# Fitting a nanobody to ribosomal protein eL31

How does a binder grip a surface where positive charges sit among histidines and aromatic rings? Charged and polar groups need partners to replace the water they lose, while rings offer faces for close packing. That is the problem posed by large ribosomal subunit protein eL31 from Adineta steineri.

Target sequence: MVNTKTKKGESGSSKKQITNEVVTREYSVNLHKRLHGVAFKKRAPRAVKELKKFAEKMMKTPDVRIDSKLNKEIWSQGINHVPYRVRVRLARQRNEDEDSPHKLYTLVTFVRVPSFKGLLTANVDNE

The binder is a 119-residue nanobody, numbered sequentially along its chain, and at the outset it cannot be placed reliably on the target.

Starting sequence: EVQLLESGGGLVQPGGSLRLSCAASGRLSSGYSMAWFRQAPGKERELVSEISSGGSASYADSVKGRFTISRDNSKNTLYLQMNSLKPEDTAVYYCNAFNPNNDDGPDYWGQGTLVTVSS

Folding the sequences together gives this model.
Amino acid sequence: MVNTKTKKGESGSSKKQITNEVVTREYSVNLHKRLHGVAFKKRAPRAVKELKKFAEKMMKTPDVRIDSKLNKEIWSQGINHVPYRVRVRLARQRNEDEDSPHKLYTLVTFVRVPSFKGLLTANVDNE
Amino acid sequence: EVQLLESGGGLVQPGGSLRLSCAASGRLSSGYSMAWFRQAPGKERELVSEISSGGSASYADSVKGRFTISRDNSKNTLYLQMNSLKPEDTAVYYCNAFNPNNDDGPDYWGQGTLVTVSS
Repeated sequence: MVNTKTKKGESGSSKKQITNEVVTREYSVNLHKRLHGVAFKKRAPRAVKELKKFAEKMMKTPDVRIDSKLNKEIWSQGINHVPYRVRVRLARQRNEDEDSPHKLYTLVTFVRVPSFKGLLTANVDNE
Repeated sequence: EVQLLESGGGLVQPGGSLRLSCAASGRLSSGYSMAWFRQAPGKERELVSEISSGGSASYADSVKGRFTISRDNSKNTLYLQMNSLKPEDTAVYYCNAFNPNNDDGPDYWGQGTLVTVSS
């Protein structure tokens, strides 16, 4: 593992990125369990933080971006009514900003599901 | 294996009271927390109240001061005392048990009990 991460321009390889660097996976995330003990008024902002931490862990990218629709969904029922479980799509994509210290980022988007019963929190590739 | 069974729901007038119970069949480990959720027609399931294994409780603002959560660990039973009920409290109420220290551990849910508050 390189000790200095200020290097940019993995030239050539970034332009010909293979599919295993660009992946999309769906997860069910138990927000209620991750928010336990947190004051109800603080749960919505903490939920966003927990989703970022989850995505960084699963996709190994420090650059995580929460889609505006997902953020809106988390806040949709008011500050005190965070969804207990969400289905999210984590899409690791190539960062086109040449000045960014990170070549990859993960976009976290909302997936609406008809029922949360029986859904796994394990990796699910494609719907 | 743990099964949760809610009871105590029913029809009540605004301002009335109900007490919900949730009995656990089987043994919950000592680290489990419990919660009441509710789901009104056409809405997402929402957290109403939760209580830690050590008895620390918290409440949604919409029910604070009106609802009291409690648990009896010797009987493996969770309670929700609901006072000053409003039509907005109409929902199916679900009992939930979960281990906050084990992301991969099972969550348990009851089948729900209907509470209807109408004049």

Every structure and binding outcome here is a computer prediction, not a measurement. Each trial makes substitutions in the binder's parent sequence, the best design so far, and is compared with it.

## Trial 1

Q: Is N102->D, in CDR3, bad news for binding?

A: No, predicted binding rises. The binder now settles into a position where D102 makes a backbone hydrogen bond to target K33. That bond does not require aspartate, but added negative charge plausibly suits this basic surface. The substitution is kept.

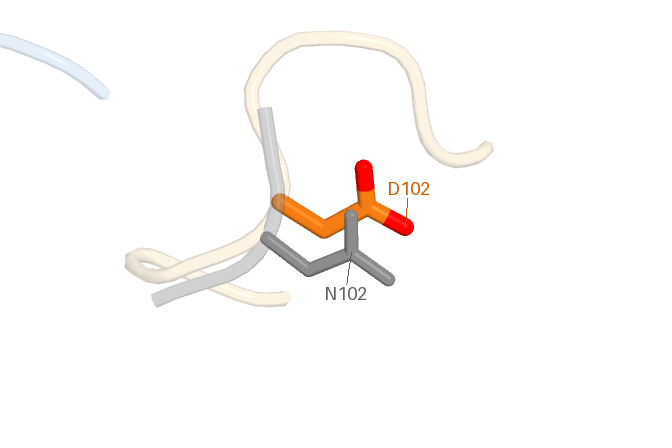
N102->D, with no target residue near enough to draw; close-ups show old side chains in gray, new ones in orange and target residues in blue. The close-ups each come from a single predicted structure, whose polar contacts are dashed; only those that persist from model to model count as bonds in the text.

## Trial 2

Q: Is the E50->H variant, altered in CDR2, a stronger binder than the parent sequence?

A: No, it is predicted to be far weaker. E50 rests against target H36, hydrogen-bonds to it and to the backbone of G37, and forms a salt bridge with R43. With histidine, no reliable placement remains, probably because a mostly neutral ring cannot replace the carboxylate. E50 stays.

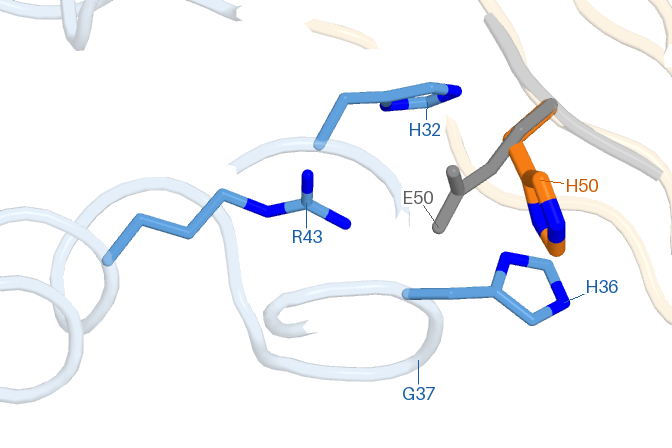
E50->H laid onto the parent's pose, with target H32, H36, G37 and R43.

## Trial 3

Q: Does S58->L/N99->E/D103->L weaken or strengthen the association?

A: It strengthens the modelled association. In CDR2, position 58 shifts its contact from target F40 to G37. In CDR3, position 99 only grazes target K33 before and after, while L103 gives up aspartate's salt bridge with R34 and lies against both K33 and R34. Leucine may suit the hydrocarbon stems of those side chains, though no single substitution can take the credit. All three carry forward.

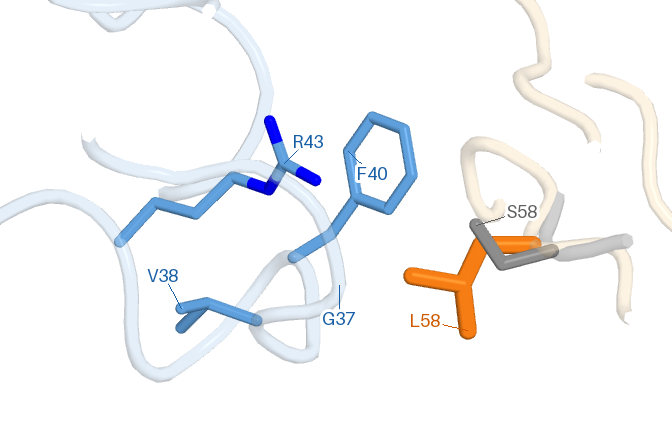
S58->L beside target G37, V38, F40 and R43.

## Trial 4

Q: What does S33->A, in CDR1, do to the interaction?

A: It tightens the predicted interaction. The binder's serine hydrogen-bonds to target H36, whereas alanine simply sits against it. Elsewhere, binder D107 gains a salt bridge with target R85. A small nonpolar group seems to serve better here than a hydroxyl, and A33 is kept.

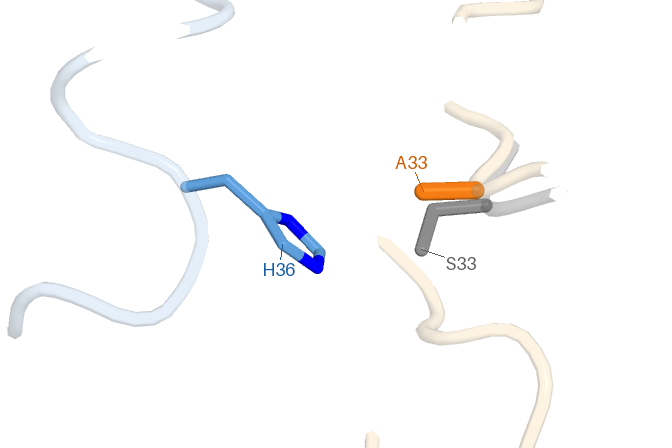
S33->A next to target H36.

## Trial 5

Q: Does E50->L/S52->T/D107->Q spell trouble for binding?

A: Yes, predicted binding suffers badly, and the binder loses any dependable position. In the parent, E50 holds target H36, G37 and R43, S52 in CDR2 brushes H36, and D107 in CDR3 bonds to N30 and R85. Removing two salt-bridging carboxylates is the likely cause, but the substitutions cannot be judged separately. None is kept.

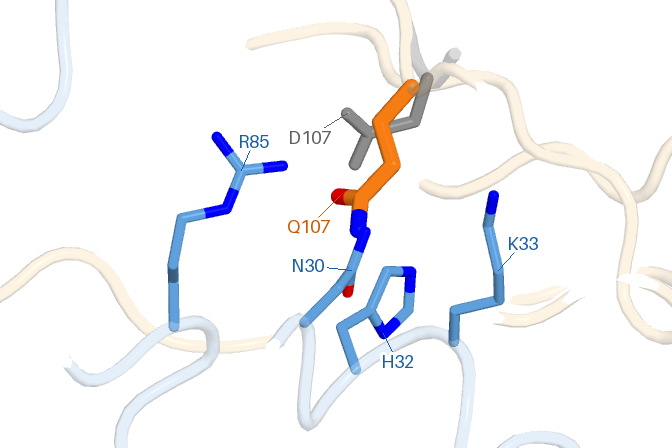
D107->Q laid onto the parent's pose, with target N30, H32, K33 and R85.

## Trial 6

Q: Does the CDR3 variant N96->K/E99->N bind more strongly than the parent sequence?

A: Yes, it is computed to be stronger. K96 retains asparagine's hydrogen bond to target H32 and also lies against that residue, perhaps thanks to its longer chain. Position 99 still only skims target K33. Binder E50 gains a hydrogen bond to H32, and binder D107 switches its salt bridge from R85 to K33. Both substitutions carry forward.

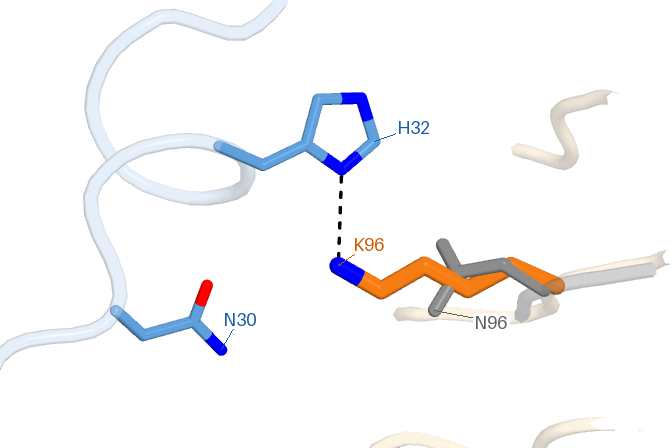
N96->K with target N30 and H32.

## Trial 7

Q: Does L58->F strengthen or weaken the association?

A: It weakens the predicted association. In the current parent, L58 touches both target G37 and F40, while phenylalanine touches only G37. The rigid ring apparently fits this spot less well than a branched aliphatic chain. L58 stays.

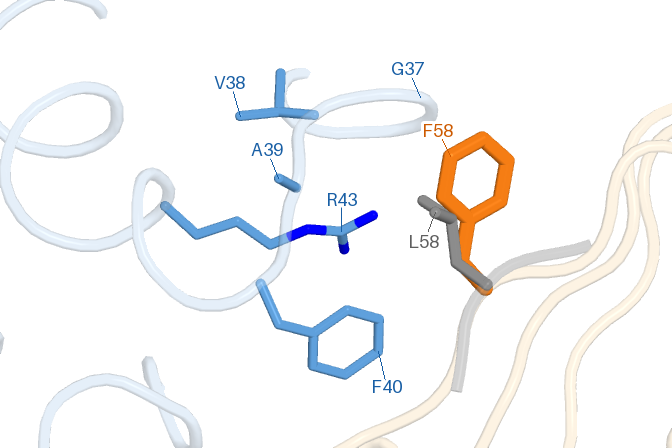
L58->F beside target G37, V38, A39, F40 and R43.

## Trial 8

Q: How does A35->I/F98->E/P100->D affect the interaction?

A: It greatly loosens the modelled interaction, and the binder adopts a different pose. In the parent, CDR3's F98 nestles against target H32, K33 and H36, with P100 against H36. Now E98 meets target K57 and M58, while D100 contacts Y27 and hydrogen-bonds to T121. Position 35 in CDR1 loses its faint touch on target H32. Replacing two nonpolar contacts with charges may dislodge the loop, although I35 could contribute. The parent stands.

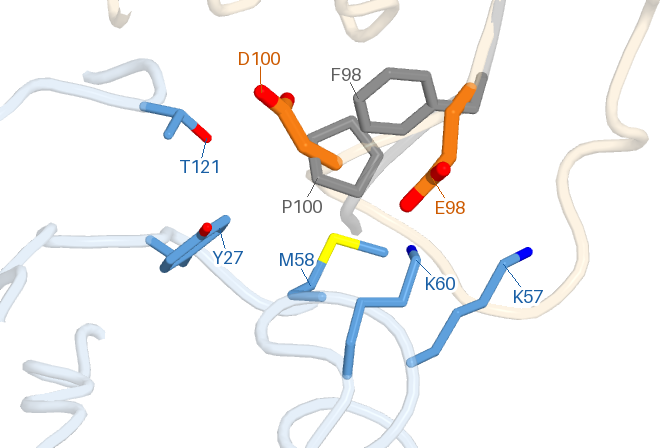
P100->D and F98->E, with the old binder laid onto the new pose near target Y27, K57, M58, K60 and T121.

## Trial 9

Q: Is E50->Q bad news for binding?

A: Yes, predicted binding falls sharply, leaving no trustworthy pose. Glutamine has nearly glutamate's shape and can still hydrogen-bond, but it cannot form a salt bridge with target R43. Since histidine and leucine also lack the negative charge, the carboxylate itself appears to anchor the network with target H32, H36 and G37. E50 is retained.

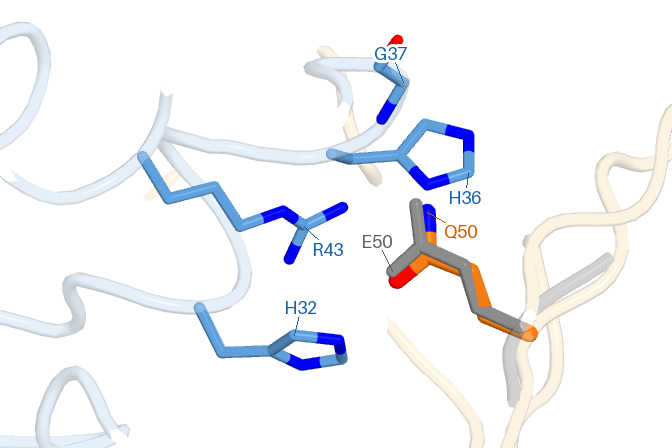
E50->Q laid onto the parent's pose, with target H32, H36, G37 and R43.

## Trial 10

Q: Is I51->V/Y59->W/P100->I a stronger binder than the parent sequence?

A: No, it is expected to be weaker. In CDR2, positions 51 and 59 remain at the fringes of target H36 and F40, respectively, and I100 contacts H36 as proline does. Binder D104 even gains salt bridges with target R34 and K57. These contacts do not explain the decline, though losing proline's stiffness is one possibility. All three are dropped.

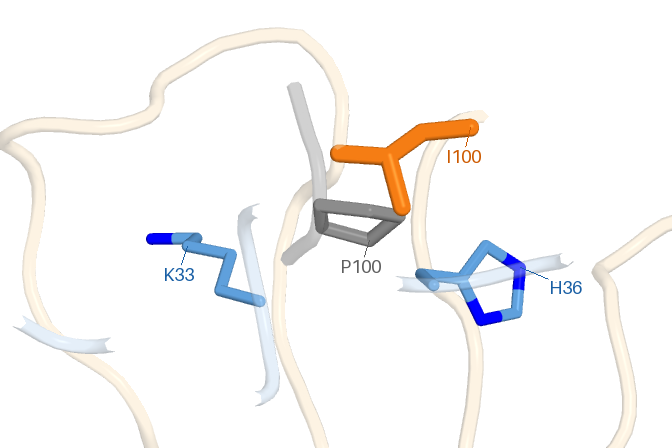
P100->I near target K33 and H36.

## Trial 11

Q: Does I51->M weaken or strengthen the association?

A: Neither, according to the prediction. Both side chains make only glancing contact with target H36, which may explain the tolerance. Binder A33 loses its contact with H36 at no evident cost. The parent keeps I51.

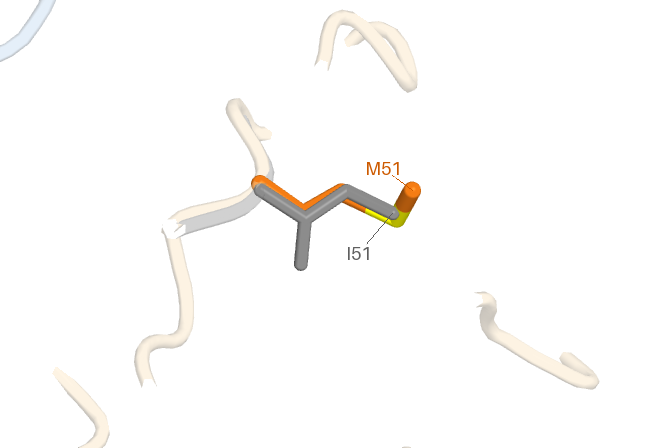
I51->M, with no target residue near enough to draw.

## Trial 12

Q: What does F98->E alone do to the interaction?

A: It loosens the predicted interaction. Glutamate hydrogen-bonds to target H32 and still touches K33, but loses phenylalanine's contact with H36. Binder A33 and K96 also stop packing against target H36 and H32, respectively. A broad ring seems to support this cluster in a way that a charge cannot. F98 stays.

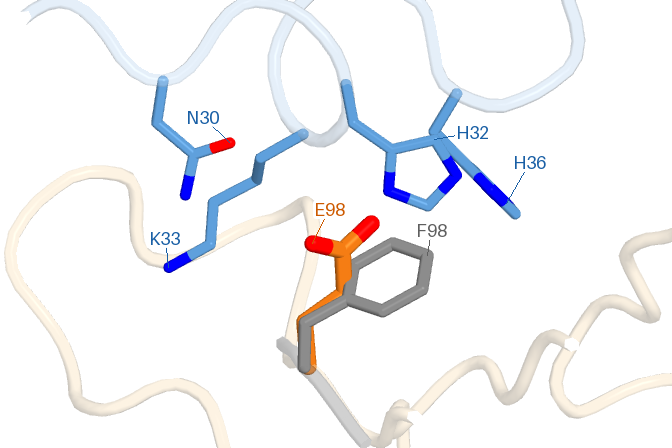
F98->E among target N30, H32, K33 and H36.

## Trial 13

Q: Does F98->Q/N99->Q hurt binding?

A: Yes, modelled binding drops steeply, and the binder can no longer be placed with confidence. The parent's F98 spans target H32, K33 and H36, whereas N99 hardly reaches K33. Losing the ring is the likelier cause, although Q99 is not tested alone. Neither is kept.

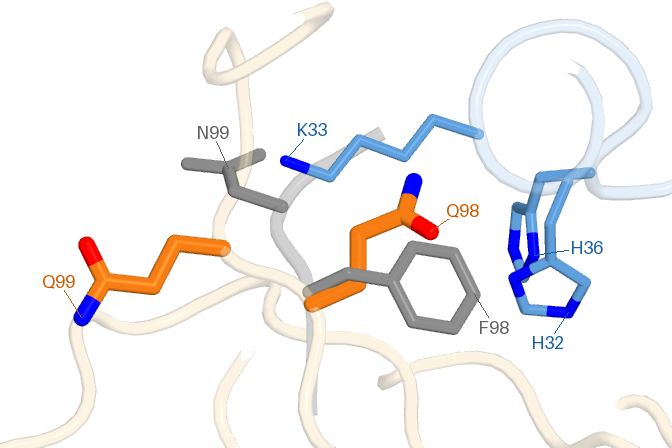
F98->Q/N99->Q laid onto the parent's pose, with target H32, K33 and H36.

## Trial 14

Q: Does the N99->E variant outdo the parent sequence as a binder?

A: No, the two are predicted to be about equivalent. Either residue just brushes target K33. This variant also differs from the parent entering trial 6 only by K96, which points to lysine as the source of that gain. N99 remains.

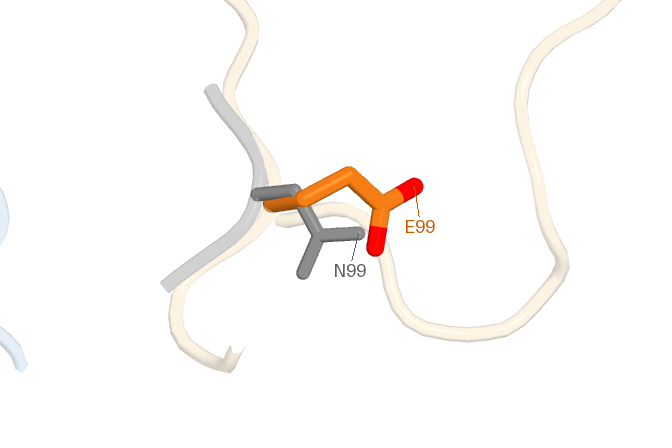
N99->E, with no target residue within drawing range.

## Trial 15

Q: Does N99->D strengthen or weaken the association?

A: It does neither, as computed. Aspartate, like asparagine, stays at the margin of target K33. Negative charge seems to add little here without a close partner, and the parent is unchanged.

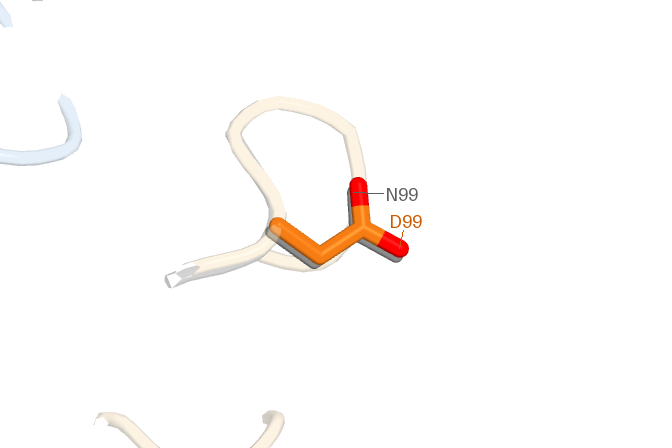
N99->D, with no target residue close enough to show.

## Trial 16

Q: What does D107->R do to the interaction?

A: It loosens the predicted interaction drastically, and no credible pose survives. D107 hydrogen-bonds to target N30 and forms a salt bridge with K33. Arginine removes that pairing and probably adds repulsion from target K33 and R85. D107 stays.

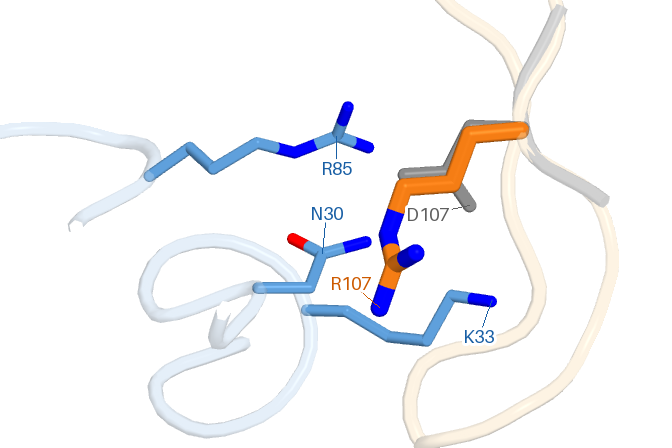
D107->R laid onto the parent's pose, with target N30, K33 and R85.

## What this target wants

The best design comes from trial 6 and carries S33->A/S58->L/N96->K/N102->D/D103->L. Its predicted binding is far better than the starting design's, with moderate confidence in the modelled interface.

Final sequence: EVQLLESGGGLVQPGGSLRLSCAASGRLSSGYAMAWFRQAPGKERELVSEISSGGSALYADSVKGRFTISRDNSKNTLYLQMNSLKPEDTAVYYCKAFNPNDLDGPDYWGQGTLVTVSS

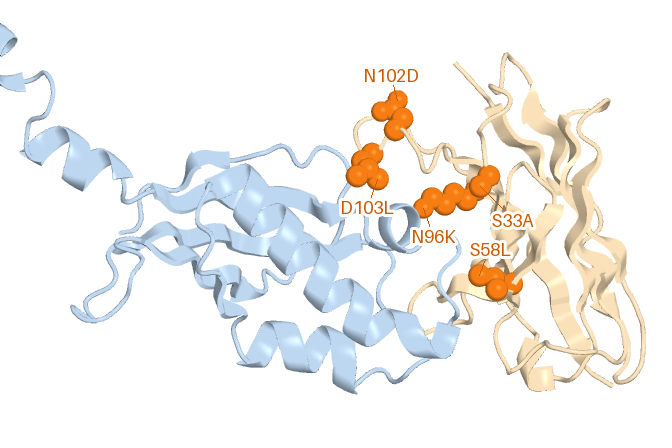
The final complex, with the target pale blue, the binder pale orange and side chains that differ from the start as orange spheres.

The predictions favor two well-placed carboxylates on the binder: E50, facing target H32, H36, G37 and R43, and D107, facing N30 and K33. They also favor aspartate at binder position 102, although its contact is through the backbone.

Around the target's histidines, they favor close packing: an aromatic F98 across H32, K33 and H36, a small A33 against H36, and a long K96 along H32. Binder P100 adds contact with H36, L58 covers G37 and F40, and L103 lies along K33 and R34. Untested framework residues complete the interface, with binder F37, R45 and W109 against target Y84, L47 and A60 against F40, and E46 bonded to H81.

The predictions argue against neutralizing binder position 50, reversing the charge at 107, making 98 polar or putting phenylalanine at 58. Peripheral positions 51 and 99 tolerate the single substitutions tried, but gain nothing from them.